# Reading a nanobody's grip on an HMA domain, edit by edit

## The starting design and how it sits

The target is an HMA domain-containing protein from Aequorivita; the sequence used here may be one domain of it. The binder is a nanobody, a single antibody domain that reaches its target mainly through three loops, CDR1, CDR2 and CDR3. Both chains are numbered sequentially from their first residue.

Target sequence: MFELTTLDLNQTTTLNQQVLVFGSNIDTQLKETVVKVLLQDLPGVTDISVDRDNWERILRLECNPEVPSDLVVAKVRSIGFKCYELVG

Starting binder sequence: QVQLQESGGGSVQAGGSLRLSCVASGSISRMLLVDWYRQAPGKQRELVAGILFNGKTKYGDFVKGRFTISRDNAKNTVYLQMDSLKPEDTAVYYCAALVSRGGEVEGDYWGHGTQVTVSS

Structure prediction before any mutation:
């Protein structure tokens, strides 16, 4: 047995996480709570944070590289928030 | 415009129970989150309980187990059942809500508060 592919059996522990960053209108604690619960249901998301003190109300995700940023934007917008990707 | 009104507060002996109600009025598409907060004189406001759009509930660490939040969708009402009340639960209780209306998030909306007084 040369290699057991435990990575195929454990989708939550893989190495190459990406960081996605978005501007938003998440400017209160209640708004942050709702968006976090919404995004926790996405497969591959491991961390969600919001910098409400930033003028763009930065939404930050750590997630699997396969999570598309367009999917995140669409999902956040679907419950009525503003959301746009910040890529540089 | 959305308005929130709390009711069900009052005075009760320690060990007793109260049921608070938060009624939302106005044209809303969806209640995304309804929280109960409390504030005693000279203290910071603190989370008591919340119920989210997906039915998930949350509780403040020290009130979990004694209080139960629930929703009646037909009445646009969220309840806080408060059992085994203690004098330290004495506070003004506020409901707060985030809703969607016309495809946009709206809030935070706050009620006026209802007094809960627990005597020993």
């Amino acid at each position: 047995m040369f290699e057991l592919t435990t990575l195929d059996l454990n989708q939550t522990t893989t190495l190459n996480q990406q960081v996605l960053v978005f501007g938003s209108n998440i400017d209160t604690q209640l708004k942050e709570t709702v968006v976090k619960v919404l995004l926790q249901d996405l497969p591959g998301v491991t961390d969600i944070s919001v910098d409400r003190d930033n003028w763009e109300r930065i939404l930050r995700l750590e997630c699997n590289p396969e999570v598309p940023s367009d999917l995140v934007v669409a999902k956040v917008r679907s419950i009525g928030f503003k959301c746009y990707e910040l890529v540089g | 415009q959305v308005q929130l009104q709390e009711s069900g507060g009052g005075s009760v002996q320690a060990g007793g129970s109260l049921r608070l109600s938060c009624v939302a009025s106005g044209s809303i598409s969806r209640m995304l989150l309804v929280d109960w907060y409390r504030q005693a004189p000279g203290k910071q406001r603190e989370l008591v309980a919340g119920i989210l759009f997906n039915g998930k509930t949350k509780y403040g660490d020290f009130v979990k187990g004694r209080f139960t939040i629930s929703r009646d969708n037909a009445k646009n009402t969220v309840y806080l059942q408060m059992d085994s009340l203690k004098p330290e639960d004495t506070a003004v209780y506020y409901c707060a809500a985030l809703v969607s209306r016309g495809g946009e998030v709206e809030g935070d909306y706050w009620g006026h508060g209802t007094q809960v007084t627990v005597s020993s």

Every structure described here is a computer prediction, and every verdict on binding is inferred from such predictions; nothing has been measured.

The binder lies along a target helix running from Leu30 to Asp41. Its flanks are the loop residues Asn25 and Thr28 on one side, and Ser78, Ile79, Gly80 and Phe81 on the other. From CDR1, the binder's Leu32 and Leu33 rest on target Leu30, Thr33 and Val34, while framework Tyr37 touches Leu30. From CDR2, Leu52 and Phe53 cover Val34, Val37 and Leu38. CDR3 supplies the rest: Leu98 sits against Leu30, Lys31 and Val34; Val105 pairs backbone to backbone with Gly80 and touches Phe81; and Asp108 hydrogen-bonds to Thr28 and also contacts Leu30.

Each heading below names an edit. Pause there and guess the outcome before reading on.

## Glu106Ala

Predicted affinity for the target after Glu106Ala: essentially unchanged, so the starting design remains the running best. Glu106 is in CDR3 but has no lasting contact with the target, and neither does the alanine. Val105 next door gains a contact with target Lys31. The likely reason for the flat result is that the lost charge was not being used.

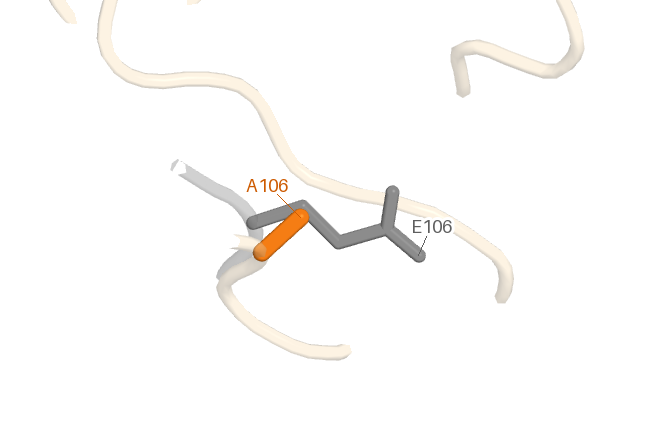
Glu106Ala, with the old side chain in gray and the new one in orange; no target residue (blue in these views) is close enough to be drawn. Only one of the repeated predictions is pictured each time, with dashes for its possible hydrogen bonds; the text goes by what most predictions agree on, which may be fewer bonds.

## Ala96Arg

A change is made to the binder's CDR3: Ala96Arg. The predicted outcome for binding is a decline, and the starting design stays the running best. Ala96 only grazes target Leu30, whereas Arg96 lies firmly against it. Elsewhere, though, Asp108 loses both its hydrogen bond and its contact with Thr28. A long, charged side chain beside a greasy leucine is probably a poor trade for that polar anchor.

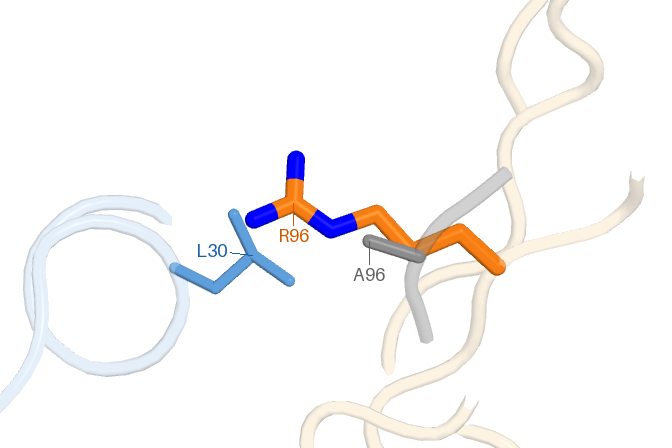
Ala96Arg beside target Leu30.

## Asp108Glu

The predicted outcome of Asp108Glu for engagement of the target is no real change, and the running best stands. Glu108 keeps everything Asp108 had: the hydrogen bond to Thr28 and the contacts with Thr28 and Leu30. Phe53 also picks up Ile79. The two acids share a charge and differ only in length, which probably explains why this variant holds level.

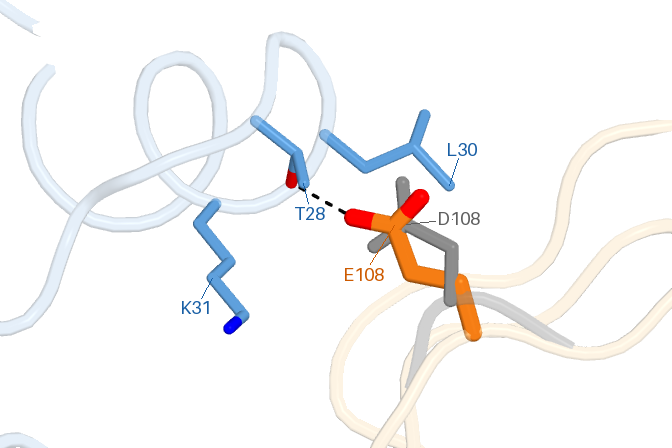
Asp108Glu, with target Thr28, Leu30 and Lys31.

## Val105Ile and Asp108Tyr

Predicted affinity for the target after Val105Ile and Asp108Tyr together: greatly reduced. The starting design is kept. Before the edits, Val105 pairs with Gly80 and touches Phe81, while Asp108 holds Thr28. Afterwards the prediction settles on no reliable placement of the binder, so there are no new contacts to interpret. With both residues altered at once, this variant cannot say which edit does the damage.

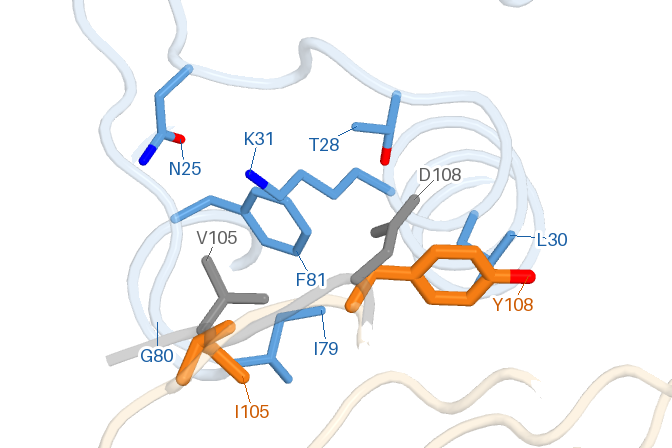
Val105Ile and Asp108Tyr, laid onto the earlier design's pose, with target Thr28, Leu30, Gly80 and Phe81 among the residues drawn.

## Leu98Asp

A change is made in CDR3: Leu98Asp. The predicted outcome for binding is a steep decline, and the running best is unchanged. Leu98 is a central greasy contact, touching target Leu30, Lys31 and Val34. With aspartate there, no trustworthy pose emerges. The likely cause is a negative charge placed against a largely nonpolar surface; nearby Lys31 evidently does not make up for it.

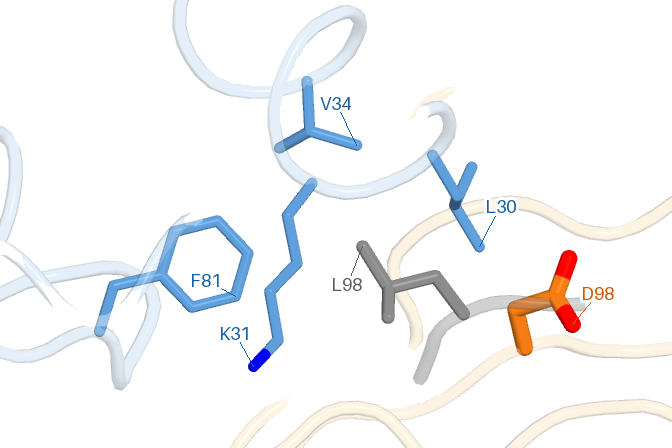
Leu98Asp, with target Leu30, Lys31, Val34 and Phe81.

## Val105Tyr

The predicted outcome of Val105Tyr for engagement of the target is a large loss, so the starting design carries on. Val105 is a compact side chain in contact with Gly80 and Phe81. Once it becomes tyrosine, the model can no longer place the binder dependably. Size is the probable problem: tyrosine is much bulkier than valine.

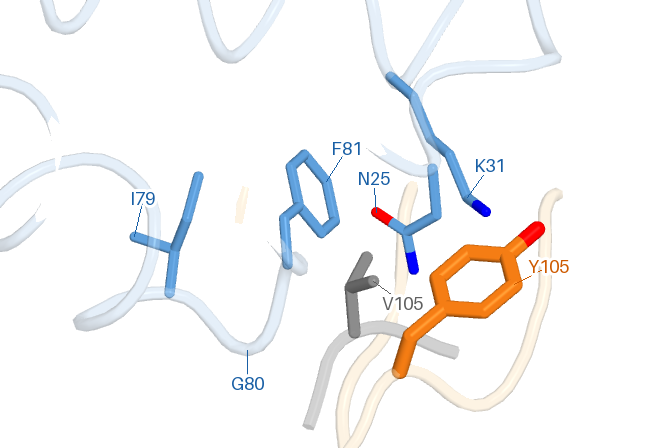
Val105Tyr, with target Asn25, Lys31, Ile79, Gly80 and Phe81.

## Ala96Val and Leu98Tyr

Predicted affinity for the target after Ala96Val and Leu98Tyr: greatly reduced, leaving the running best in place. Ala96 had only a marginal contact with Leu30, while Leu98 touched Leu30, Lys31 and Val34. The variant has no dependable pose to compare. Leu98 had more to lose, but the two edits came together and the blame cannot be divided.

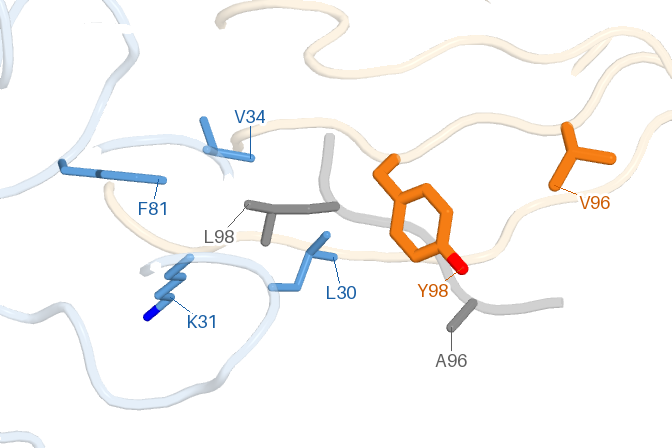
Ala96Val and Leu98Tyr, with target Leu30, Lys31, Val34 and Phe81.

## Asp35Tyr

A change is made at the end of CDR1: Asp35Tyr. The predicted outcome for binding is a decline, and the starting design is retained. Asp35 scarcely meets target Leu30; Tyr35 lies squarely on it, and Val105 gains Lys31. Against that, Leu33 loses Thr33, and Asp108 loses Thr28 entirely. The bulky ring seems to buy its own contact at the expense of its neighbors'.

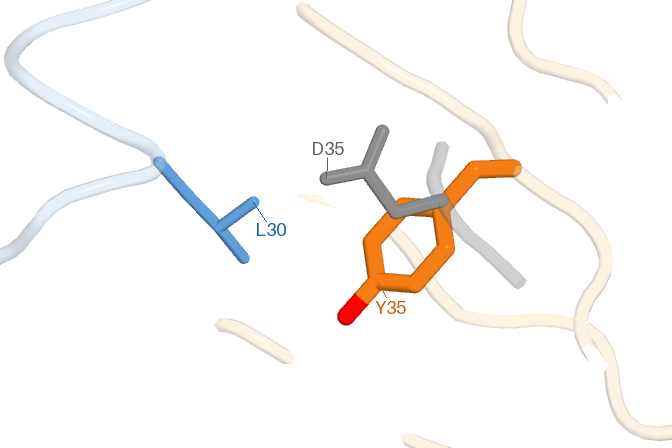
Asp35Tyr against target Leu30.

## Leu98Glu

The predicted outcome of Leu98Glu for engagement of the target is a large loss, and the running best does not move. This is the same position as in Leu98Asp, now with a longer acid. Again the contacts with Leu30, Lys31 and Val34 give way to a model with no reliable pose. The extra length does not help, which suggests that the charge itself is unwelcome here.

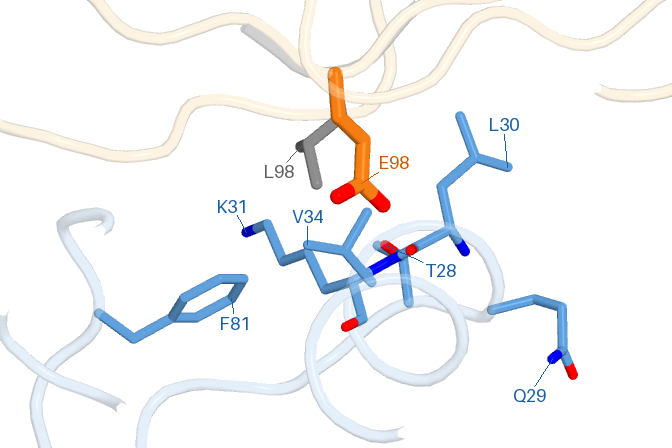
Leu98Glu, laid onto the earlier design's pose, with target Leu30, Lys31, Val34 and Phe81 among the residues drawn.

## Leu52Tyr and Gly107Trp

Predicted affinity for the target after Leu52Tyr and Gly107Trp: reduced, so the starting design is kept. Tyr52, in CDR2, holds Val34 and Val37 and adds Thr33, and Asn54 gains a hydrogen bond to Asp41. In CDR3, Trp107 finds no lasting contact where Gly107 had brushed Lys31. Leu33 loses Thr33, and Asp108 loses Thr28. The lost anchor may outweigh the gains, but which edit is responsible stays open.

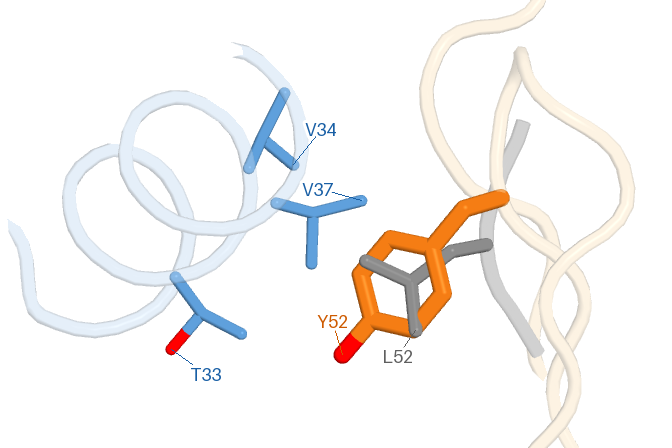
The Leu52Tyr edit, with target Thr33, Val34 and Val37.

## Glu104Gln

A change is made in CDR3: Glu104Gln. The predicted outcome for binding is no real change, and the running best stays put. Glu104 makes only a glancing contact with Gly80, and Gln104 does the same. The side chains are similar in size, so the charge removed here probably mattered little.

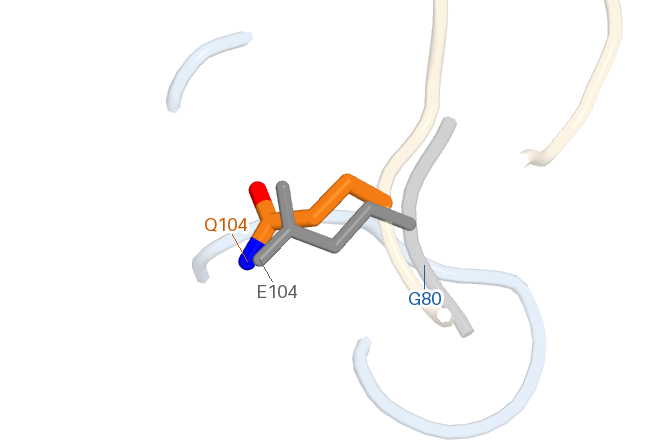
Glu104Gln near target Gly80.

## Val105Ser

The predicted outcome of Val105Ser for engagement of the target is a large loss; the starting design remains the running best. The backbone pairing with Gly80 survives, as does contact with Phe81, and Leu98 even gains Phe81. What disappears is the side chain's contact with Gly80. Serine is smaller and more polar than valine, so lost greasy surface is a reasonable inference, though the contacts alone hardly account for so large a drop.

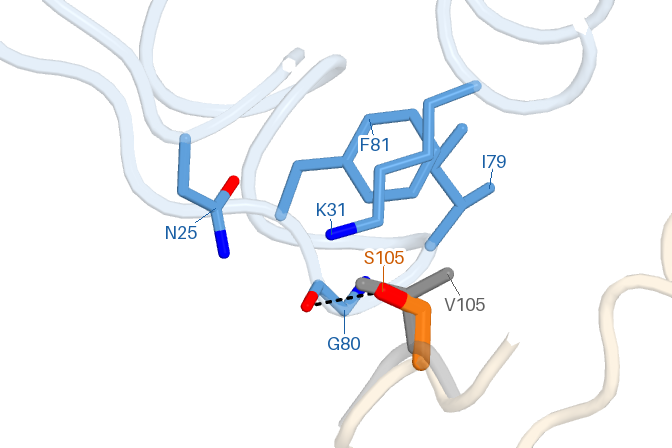
Val105Ser, with target Asn25, Lys31, Ile79, Gly80 and Phe81.

## Lys58Arg and Ser100Thr

Predicted affinity for the target after Lys58Arg and Ser100Thr: improved. This variant becomes the running best, and both edits are carried forward. In CDR2, Lys58 only skims Thr33, while Arg58 rests firmly on it. In CDR3, Thr100 keeps the same slight touch on Ile79 that Ser100 had, and Phe53 now reaches Ile79 too. The clearest new contact belongs to Arg58, but the edits were not tested apart.

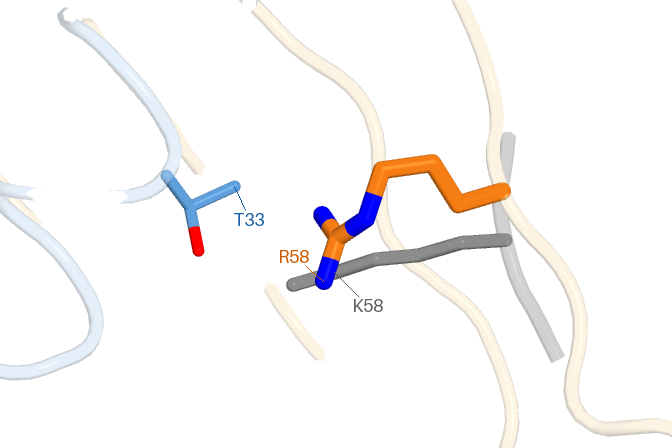
The Lys58Arg edit beside target Thr33.

## Leu52Phe

A change is made in CDR2 of the new running best: Leu52Phe. The predicted outcome for binding is an improvement, and the edit is carried forward. Leu52 covers Val34 and Val37; Phe52 covers both and adds Thr33. A larger, still nonpolar side chain probably suits this stretch of helix because it spreads over more of it.

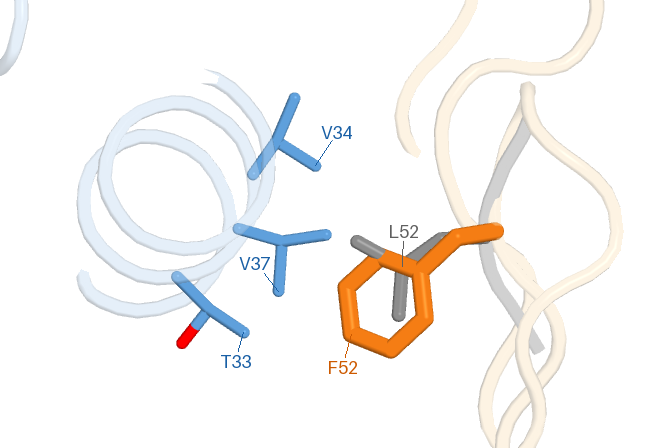
Leu52Phe over target Thr33, Val34 and Val37.

## Phe52Pro and Gly107Ile

The predicted outcome of Phe52Pro and Gly107Ile for engagement of the target is no real change, so the running best keeps Phe52 and Gly107. Pro52 retains only Val37, and Ile107 has no lasting contact. In partial exchange, Phe53 gains Val37 and Leu98 gains Leu30. These shifts may offset one another, but the paired edits hide what each does alone.

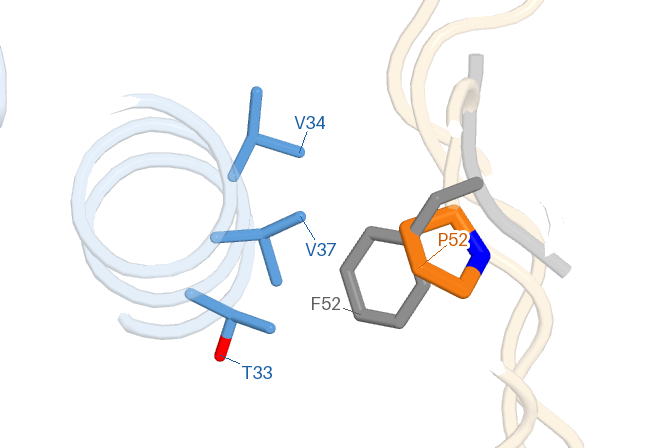
The Phe52Pro edit, with target Thr33, Val34 and Val37.

## Arg30Lys

Predicted affinity for the target after Arg30Lys: essentially unchanged, and the running best stays. Arg30, in CDR1, sits at the rim and barely reaches Ser78 and Ile79; Lys30 makes no lasting contact. Both carry a positive charge, and so slight a contact probably had little to give up.

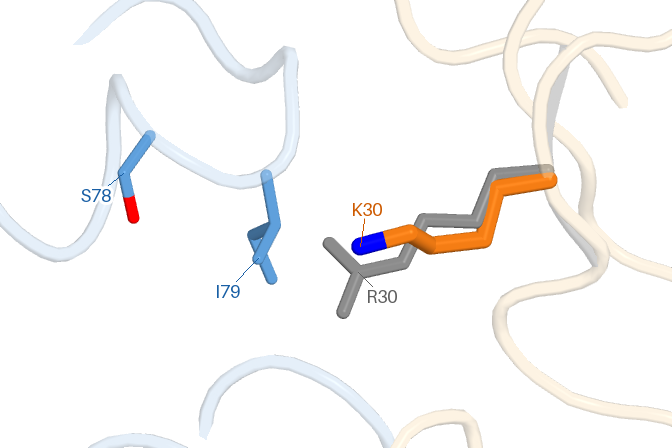
Arg30Lys near target Ser78 and Ile79.

## Leu98Ile

A change is made to the running best in CDR3: Leu98Ile. The predicted outcome for binding is an improvement, and isoleucine is carried forward. In this background Leu98 touches Lys31 and Val34; Ile98 keeps both and adds Leu30. Phe53 gains Val37, and the backbone of Gly107 hydrogen-bonds to Lys31. The two side chains are equally greasy and differ only in branching, so a better fit is the likely explanation.

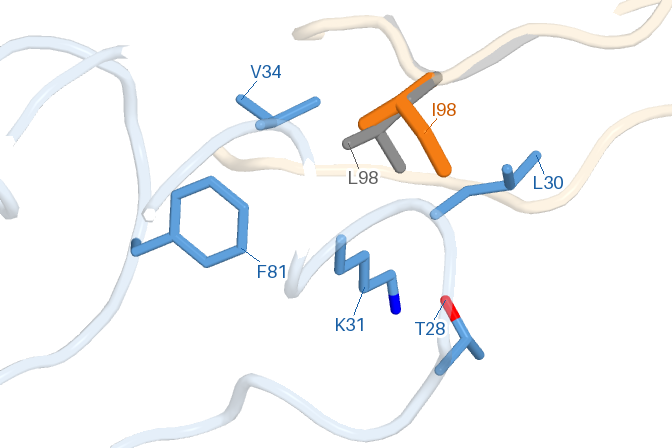
Leu98Ile, with target Thr28, Leu30, Lys31, Val34 and Phe81.

## Asp108Tyr

The predicted outcome of Asp108Tyr for engagement of the target is a large loss, and the running best is kept. Here the edit stands alone. Asp108 bonds to Thr28 and touches Leu30; Tyr108 keeps only Leu30, and the whole binder settles in a different pose. An aromatic ring apparently cannot stand in for the small acid at this spot.

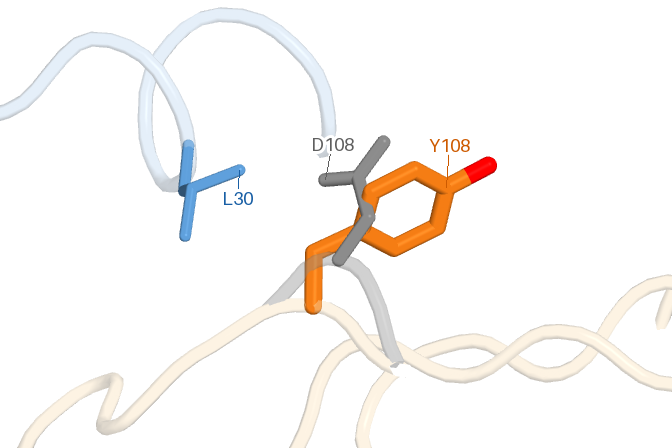
Asp108Tyr, with the old binder laid onto the new pose, beside target Leu30.

## The final design

The overall best is the variant that carries Lys58Arg, Ser100Thr, Leu52Phe and Leu98Ile. It is predicted to bind far better than the starting design, with a confidently modelled interface.

Final binder sequence: QVQLQESGGGSVQAGGSLRLSCVASGSISRMLLVDWYRQAPGKQRELVAGIFFNGKTRYGDFVKGRFTISRDNAKNTVYLQMDSLKPEDTAVYYCAAIVTRGGEVEGDYWGHGTQVTVSS

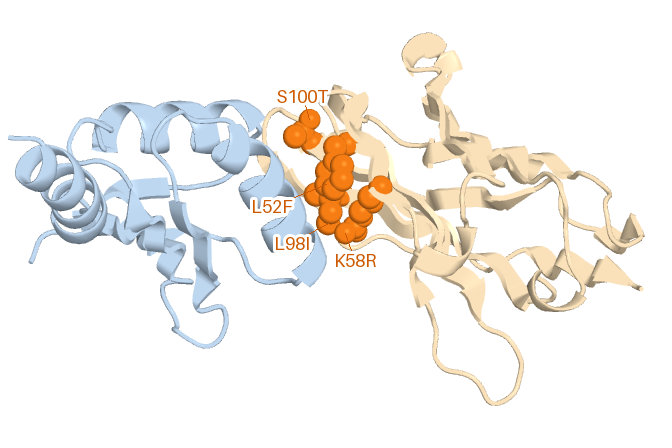
The whole final complex, with the target pale blue, the binder pale orange and the side chains that differ from the start shown as orange spheres.

## What this target wants from a binder

The predictions favor a greasy surface laid along the target's helix, pinned by a few polar contacts at its edges. Leu32, Leu33, Phe52, Phe53 and Ile98 form that surface over Leu30, Thr33, Val34, Val37 and Leu38. Position 52 favors a large nonpolar side chain: phenylalanine beats leucine, while tyrosine and proline were tried only alongside changes at Gly107. Position 98 favors a branched, nonpolar one. Both acids there are predicted to be very damaging, and tyrosine also fails, though only in company with Ala96Val.

Position 105 favors valine, beside Gly80 and Phe81. Tyrosine and serine each fare far worse there, and isoleucine was never tested alone. Position 108 favors a short acid that can bond to Thr28: glutamate holds level, tyrosine does not. Three weaker variants, Ala96Arg, Asp35Tyr and the Leu52Tyr pair, also lose that bond, so bulk added nearby deserves caution.

Around the edge, Lys56 forms a salt bridge with Asp41 in the final model, and Gly107 bonds to Lys31 through its backbone. Arginine at 58 arrived with an improvement, but its share is unproven, and its contact with Thr33 is not among the main ones in the final interface. Positions 30, 104 and 106 tolerate the edits tried, so they offer freedom rather than grip.